# Nanobody mutations against a putative pterin-4-alpha-carbinolamine dehydratase

The surface in question is a mostly helical face of a bacterial protein, a putative pterin-4-alpha-carbinolamine dehydratase. It runs from the N-terminus and first helix to the arginine-rich C-terminal helix. The binder is a 120-residue nanobody.

Target: MSKLSESEVAELLTALTDWELDPESGAIVRHLEFPTFADAIQFVNRVAQDADDHDHHPDIDIRYRRLKVALISHDVGGLTKRDSRMARLIDEQVRRSGM

Starting nanobody: QVQLQESGGGLVQAGGSLRLSCAASGSTSSIGDMGWYRQAPGKEREQVAGISLDGRTKYADSVKGRFTISRDNDTVYLQMNSLKPEDTAVYYCAAEDLFSPRPSDDLAYWGQGTQVTVSS

Backbone model:
């Protein structure tokens, strides 16, 4: 799977408006907050299923009801189409959560 | 912005084999899942096979065990074995746009089609 160019990353971020590039890591990151801790964990479980189904897993940091979700393809040292796909799936899970 | 071009169609006797190819050009970084569709005279277009970006496949019941979809990046193939007269159709390659997802029956990019004719 090929690493996205700088112009391709810019296009990706234009399409994924709730995600931002972390310049230190090269990952794309989305911050989320849920009404309850249980809601946050339920969301994480839905994302986990999508991640296993596509064999591509985000880094997830859970602080009570706040999440930091990060995507990067470590094998190529940057972003790939797999990160774009997972970001879209995560956005869909956010939409399904009523947010 | 993405162009898809099918090749490999033609006339073959029943029981024979064909391999279809679909080459993509243009802004191929936006291509996600890809698939093969067919439309026989007087029938609605149907999905024959699909392949996800991560290589997972699905098939119509009518072709399972006889057809195999595969991909190499943004080039997709359909190996068609044990062909039957009812497989006669125009075969279309289609692809998802990762940035504007659409239902599988209304994908963003479509090829012009290649004729497959299976004689008895």
């Amino acid at each position: 799977m090929s690493k996205l160019s700088e112009s391709e990353v810019a296009e990706l971020l234009t399409a994924l408006t709730d995600w931002e590039l972390d310049p230190e890591s090269g990952a794309i990151v989305r911050h989320l907050e849920f009404p309850t801790f249980a809601d946050a964990i339920q969301f994480v479980n839905r994302v986990a299923q999508d991640a296993d189904d596509h064999d591509h897993h985000p880094d997830i940091d859970i602080r009570y009801r706040r999440l930091k979700v990060a995507l990067i393809s470590h094998d190529v040292g940057g972003l790939t189409k797999r990160d774009s796909r997972m970001a879209r799936l995560i956005d869909e899970q956010v939409r399904r959560s009523g947010m | 912005q993405v162009q898809l071009q099918e090749s490999g169609g033609g006339l073959v006797q029943a029981g024979g084999s064909l391999r279809l190819s679909c080459a993509a050009s243009g802004s191929t970084s936006s291509i996600g899942d890809m698939g093969w569709y067919r439309q026989a005279p007087g029938k609605e277009r149907e999905q024959v096979a699909g392949i996800s970006l991560d290589g997972r496949t699905k098939y119509a019941d009518s072709v399972k065990g006889r057809f195999t979809i595969s991909r190499d990046n943004d080039t997709v193939y359909l190996q068609m074995n044990s062909l039957k007269p009812e497989d006669t159709a125009v075969y279309y390659c289609a692809a998802e746009d990762l940035f504007s997802p659409r239902p599988s029956d209304d994908l963003a990019y479509w090829g012009q089609g290649t004729q497959v004719t299976v004689s008895s």

All structures, and all verdicts on whether binding rises, falls or holds, come from computation rather than measurement. Numbering is sequential along each chain, with no antibody scheme. Mutations are always in the nanobody, and each mutant is built on and compared with the best design so far, called the reference. The first reference is the starting nanobody, which cannot be placed reliably on the target.

## Mutant 1

Thr28Ser + Asp54Ser ranks worse than the reference. The pair trims a methyl group from CDR1 and a negative charge from CDR2. Neither design has a trustworthy binding position, so contacts cannot explain the difference.

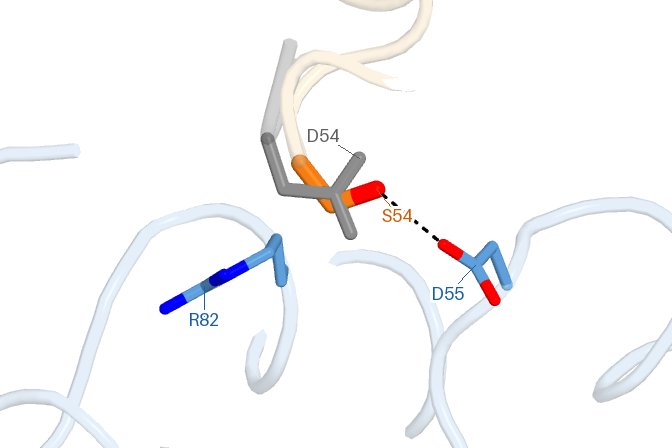
Asp54Ser near target Asp55 and Arg82, with the old binder laid onto the new pose, the old side chain gray, the new one orange and target residues blue. Dashes in these pictures mark polar contacts in a single prediction; the description keeps to bonds found in a majority of the models.

## Mutant 2

Asp33Leu + Asp54Gly gives a predicted loss. CDR1 and CDR2 each give up an acid, and the placement remains too uncertain to interpret.

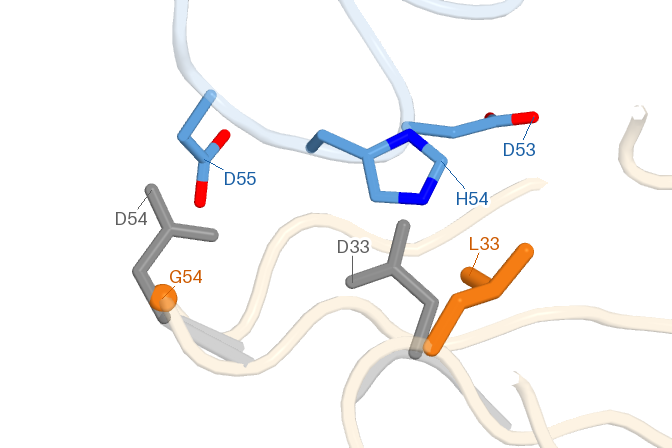
Asp33Leu + Asp54Gly near target Asp53, His54 and Asp55, with the old binder laid onto the new pose.

## Mutant 3

Ile31Val + Asp54Glu comes out far ahead in the prediction and becomes the reference. A defined complex appears: the Val31 backbone hydrogen-bonds to target Lys81, while Glu54 lies against target Arg82 and forms a salt bridge with it. Glutamate keeps the charge and adds reach, which may suit this basic patch, though its contribution cannot be separated from valine's.

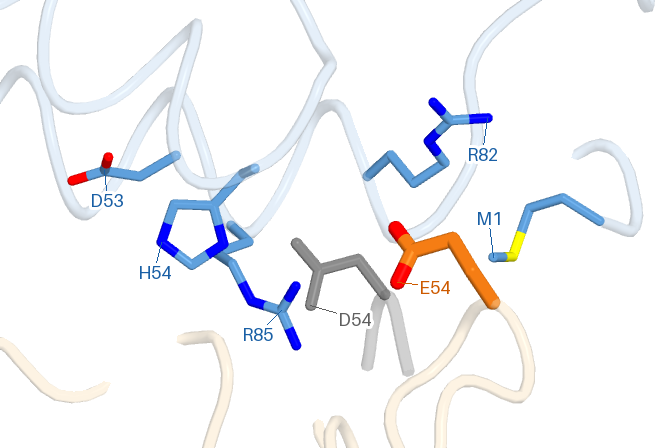
Asp54Glu with target Met1, Asp53, His54, Arg82 and Arg85.

## Mutant 4

Leu98Arg + Phe99Met is predicted to bind far worse, and the placement becomes unreliable again. In the reference's CDR3, Leu98 rests against target Lys81, Ser84 and Arg85, and Phe99 covers target Leu12 and Ala15. Arginine may be repelled by those basic neighbors, and flexible methionine may be a poor substitute for a flat ring.

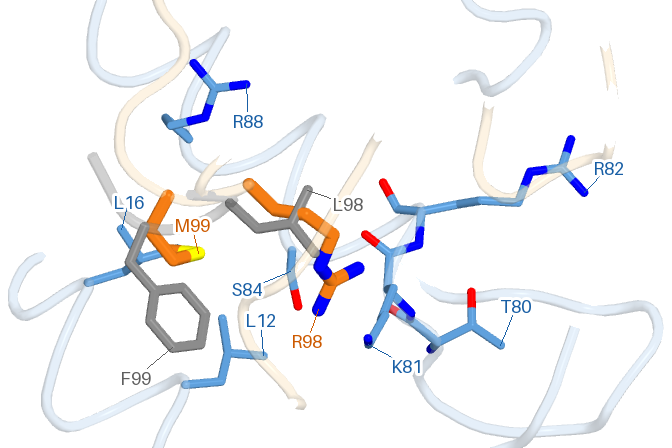
Leu98Arg + Phe99Met laid onto the earlier pose, near target Leu12, Lys81, Ser84 and Arg88.

## Mutant 5

Ser29Gly + Pro103Val ranks better and is carried forward. Ser29 lay against target Glu8 and hydrogen-bonded to target Glu11. Gly29 instead bonds to Glu8 through its backbone, and the nanobody's Ser27 takes over at Glu11. Where Pro103 only grazed target Glu92, Val103 sits against target Arg88. The nanobody's Glu54 also switches from target Arg82 to Arg85 and meets target His54. A closer fit of either loop could account for the gain.

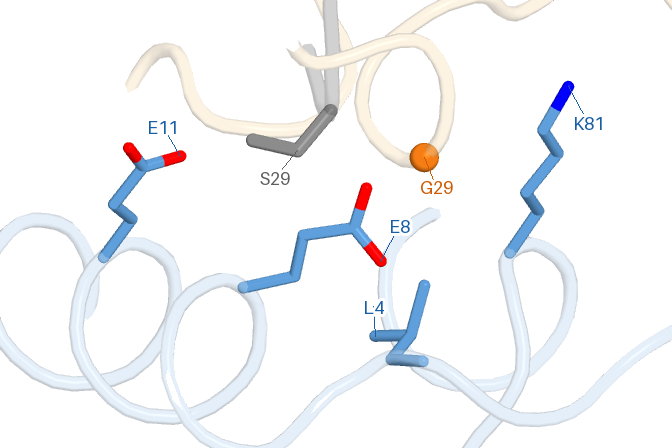
Ser29Gly with target Leu4, Glu8, Glu11 and Lys81.

## Mutant 6

Asp33Gly + Leu98Tyr brings a large predicted loss, with no dependable placement. Glycine removes the acid that paired with target Arg85. Tyrosine may be too bulky for the space Leu98 fills against target Lys81 and Arg85. Either could be responsible.

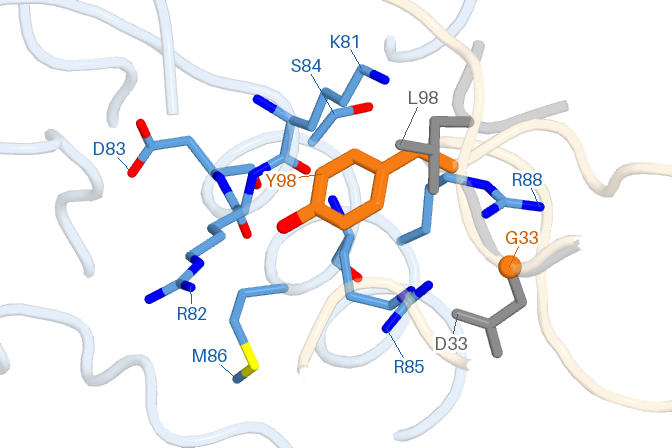
Asp33Gly + Leu98Tyr laid onto the earlier pose, near target Lys81, Ser84, Arg85 and Arg88.

## Mutant 7

Gly32Val ranks far worse. Like glycine, valine only brushes target Arg85, but the nanobody shifts. Its Ser27 and Gly29 lose their hydrogen bonds to target Glu11 and Glu8, and its Glu96 loses a salt bridge to target Arg88. New contacts with target Met1, Ser2 and Ser84 do not compensate. CDR1 probably needs glycine's small size or backbone freedom here.

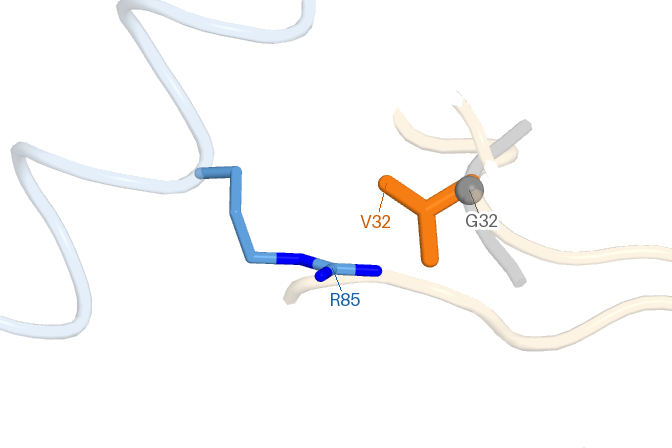
Gly32Val with target Arg85.

## Mutant 8

Glu96Ile + Pro101Ser falls far behind in the prediction. Glu96 formed salt bridges with target Arg85 and Arg88, whereas isoleucine merely skims Arg88. Ser101 keeps little of proline's contact with target Ala15 and lacks its backbone hydrogen bond to target Arg95. The nanobody's Asp97 and Leu98 lose backbone bonds too, suggesting that CDR3 loosens without the charge, the rigid ring or both.

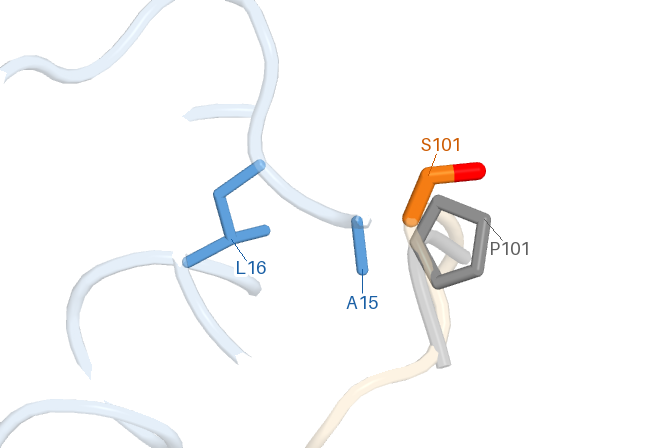
Pro101Ser with target Ala15 and Leu16.

## Mutant 9

Gly29Ala + Phe99Gly is predicted to bind much worse. Ala29 touches target Glu8 but loses the backbone hydrogen bond. Phe99 nestled among target Leu4, Glu8, Glu11 and Leu12, while glycine makes only faint contact with target Ala15. Emptying this partly hydrophobic site is a plausible cause, although position 29 may contribute.

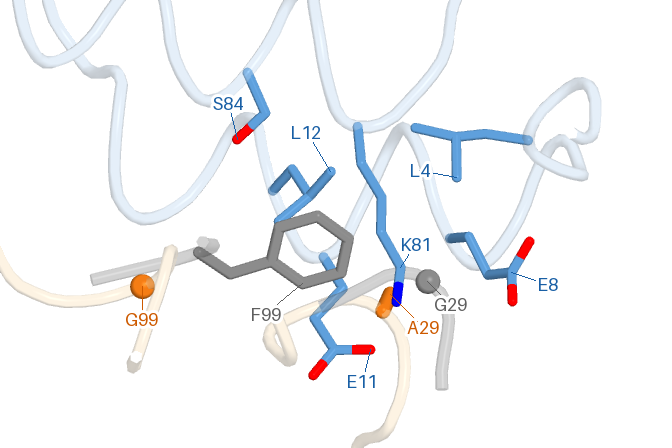
Gly29Ala + Phe99Gly with target Leu4, Glu8, Glu11, Leu12, Lys81 and Ser84.

## Mutant 10

With Asp33Asn + Phe99Ile the predicted loss is large, and the complex is no longer well defined. Asparagine has aspartate's shape without the charge that pairs with target Arg85, and isoleucine is hydrophobic without phenylalanine's broad ring. Shape or hydrophobicity alone seems insufficient in at least one of these places.

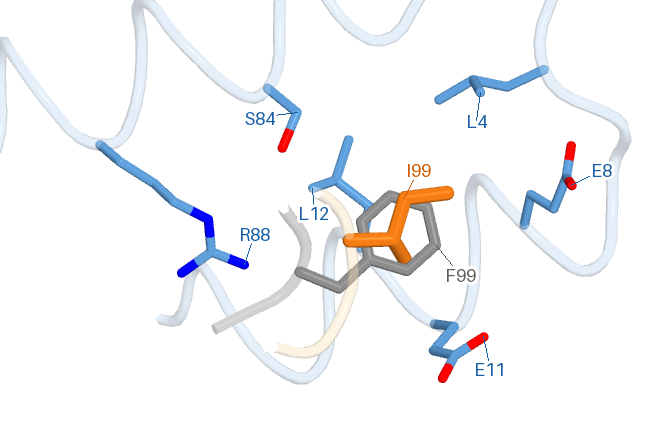
Phe99Ile with target Leu4, Glu8, Glu11, Leu12, Ser84 and Arg88.

## Mutant 11

Gly32Met ranks worse. Methionine makes fuller contact with target Arg85 than glycine does, yet Gly29 loses its bond to target Glu8, and the nanobody's Glu96 and Asp97 let go of target Arg88. The penalty is smaller than with valine, perhaps because an unbranched chain adapts more easily, but both side chains disrupt polar contacts elsewhere.

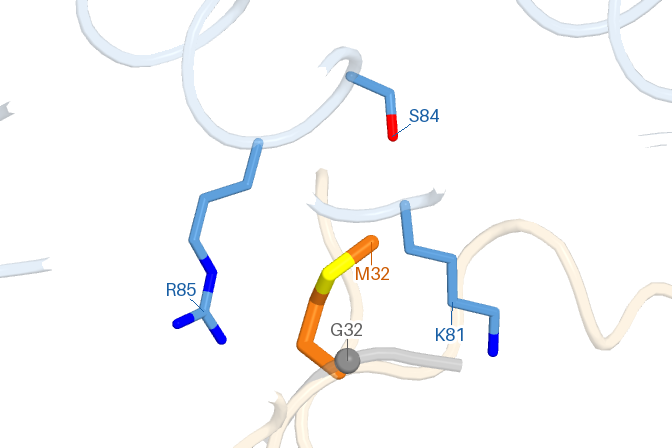
Gly32Met with target Lys81, Ser84 and Arg85.

## Mutant 12

Gly29Ser + Asp33Ser comes out far behind in the prediction. The restored Ser29 bonds to target Glu11 again, while the nanobody's Ser27 loses that partner and the backbone bond from position 29 to target Glu8 disappears. Ser33 offers target Arg85 a hydrogen bond in place of a salt bridge, probably a weaker link. The effects cannot be separated.

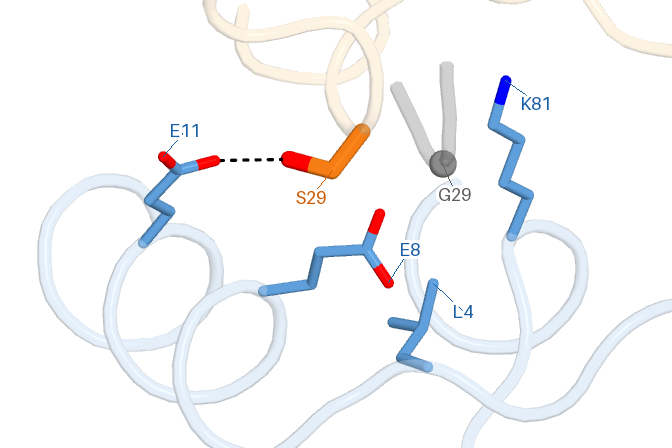
Gly29Ser with target Leu4, Glu8, Glu11 and Lys81.

## Mutant 13

Glu54Leu + Pro101Arg ranks far worse. Leu54 still lies against target His54 but cannot form the salt bridge to target Arg85. Arg101 touches target Ala15 and bonds to its backbone, but proline's backbone bond to target Arg95 is gone. Both mutations make the nanobody more positive, which likely suits this arginine-rich helix poorly.

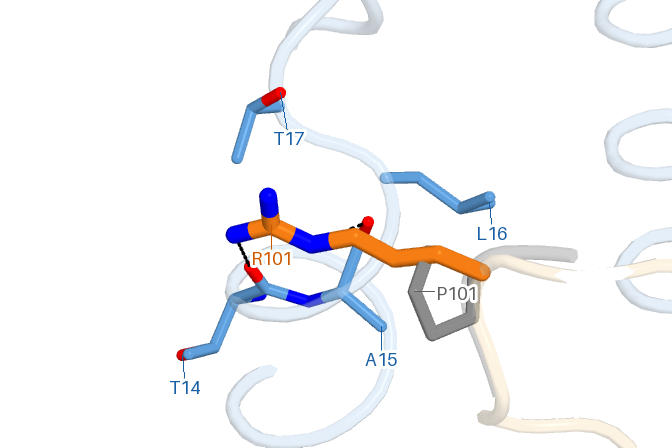
Pro101Arg with target Thr14, Ala15, Leu16 and Thr17.

## Mutant 14

Ser30Arg + Leu53Ile yields a predicted gain and is the new reference. Ser30 had no persistent partner, whereas Arg30 forms a salt bridge with target Glu11, putting positive charge at the acidic side of the site. Leu53 rested on target Lys81, and Ile53 extends that contact to target Met1 and Arg82. Either mutation, or both, may outweigh the lost contacts with target His54 and Ala15.

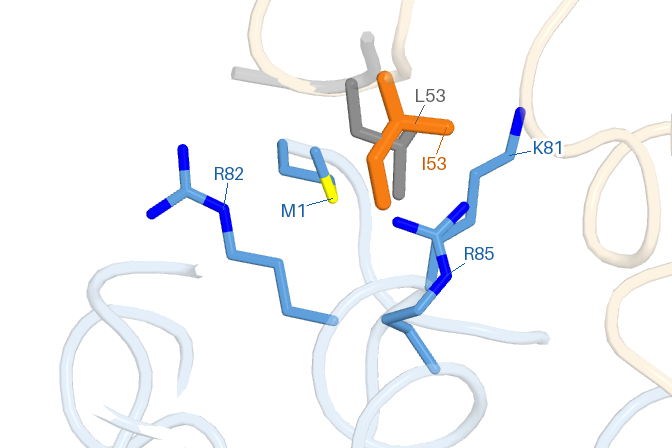
Leu53Ile with target Met1, Lys81, Arg82 and Arg85.

## Mutant 15

Ile53Ala + Ser100Asp is predicted to bind far worse. Alanine retains just a glancing contact with target Met1, leaving target Lys81 and Arg82. Asp100 keeps serine's backbone bond to target Arg88 but gains no salt bridge. Hydrogen bonds to target Asp53, Lys81 and Ser84 also vanish, so the bulk at position 53 may help seat the loops, although a cost from Asp100 is not excluded.

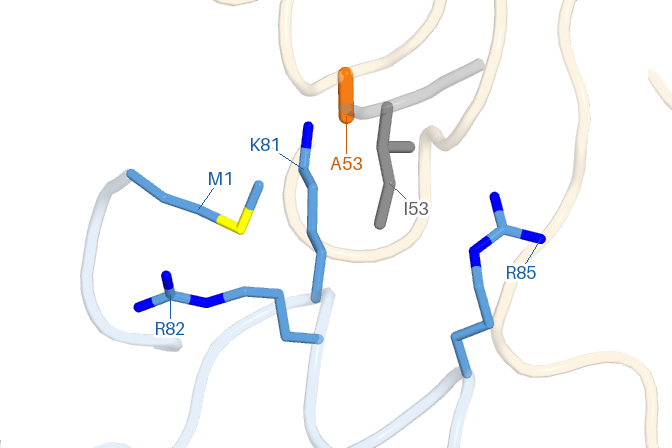
Ile53Ala with target Met1, Lys81, Arg82 and Arg85.

## Mutant 16

Ser52Asp ranks better and is kept. Serine had no lasting target contact, and aspartate only lightly meets target Arg85, but the nanobody's Glu54 regains its salt bridge to target Arg82. The gain plausibly comes from that pairing and from added negative charge near the arginines.

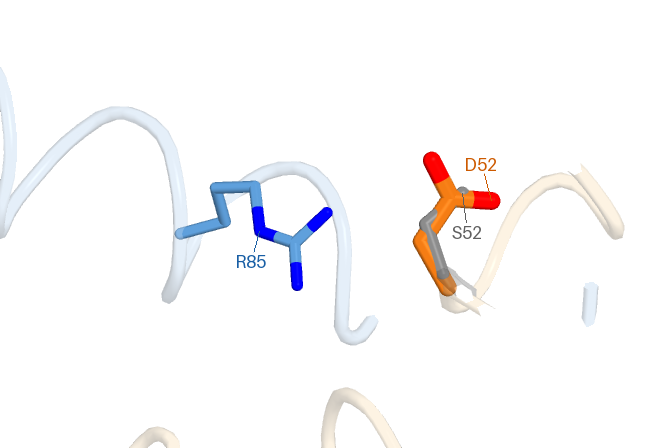
Ser52Asp with target Arg85.

## What the predictions favor on this target

Mutant 16 is the best design overall, ranking far above the start with a confidently modelled interface. It carries Ser29Gly + Ser30Arg + Ile31Val + Ser52Asp + Leu53Ile + Asp54Glu + Pro103Val.

Final nanobody: QVQLQESGGGLVQAGGSLRLSCAASGSTGRVGDMGWYRQAPGKEREQVAGIDIEGRTKYADSVKGRFTISRDNDTVYLQMNSLKPEDTAVYYCAAEDLFSPRVSDDLAYWGQGTQVTVSS

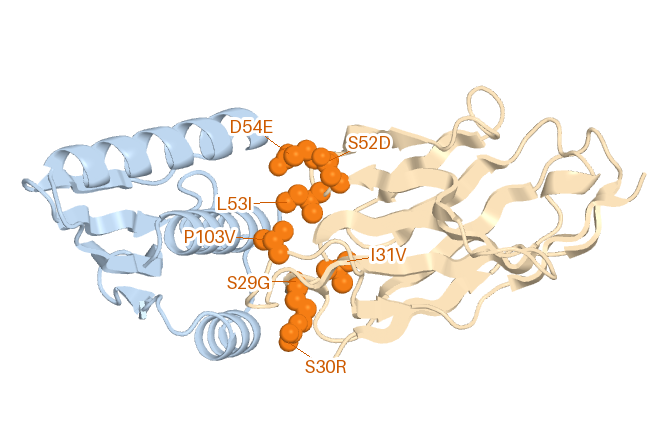
The final complex, with the target pale blue, the nanobody pale orange and side chains that differ from the start as orange spheres.

The predictions favor acids facing the target's basic stretch: Asp33 and Glu96 at target Arg85, Glu96 also at target Arg88, Glu54 at target Arg82, and Asp52 nearby. The untested framework residue Asp74 pairs with target Lys81. Positive charge fits opposite the target's acids, with Arg30 at target Glu11 and the untested Arg102 at target Glu92.

Hydrophobic side chains complete the fit. The favored design has an aromatic Phe99 against target Leu4 and Leu12, aliphatic Ile53 and Leu98 along target Lys81 and Arg85, and Val103 against target Arg88 and Glu92. Backbone hydrogen bonds from CDR1 and CDR3 also carry the interface, and Gly29, Gly32 and Pro101 may preserve the loop shapes they need.

The clearest thing to avoid is a bulky side chain at position 32, where both substitutions lose on their own. Evidence from paired mutations, which is less certain for any one position, also argues against neutralizing Asp33, Glu54 or Glu96, replacing Leu98, Phe99 or Pro101, enlarging Gly29 and shrinking Ile53.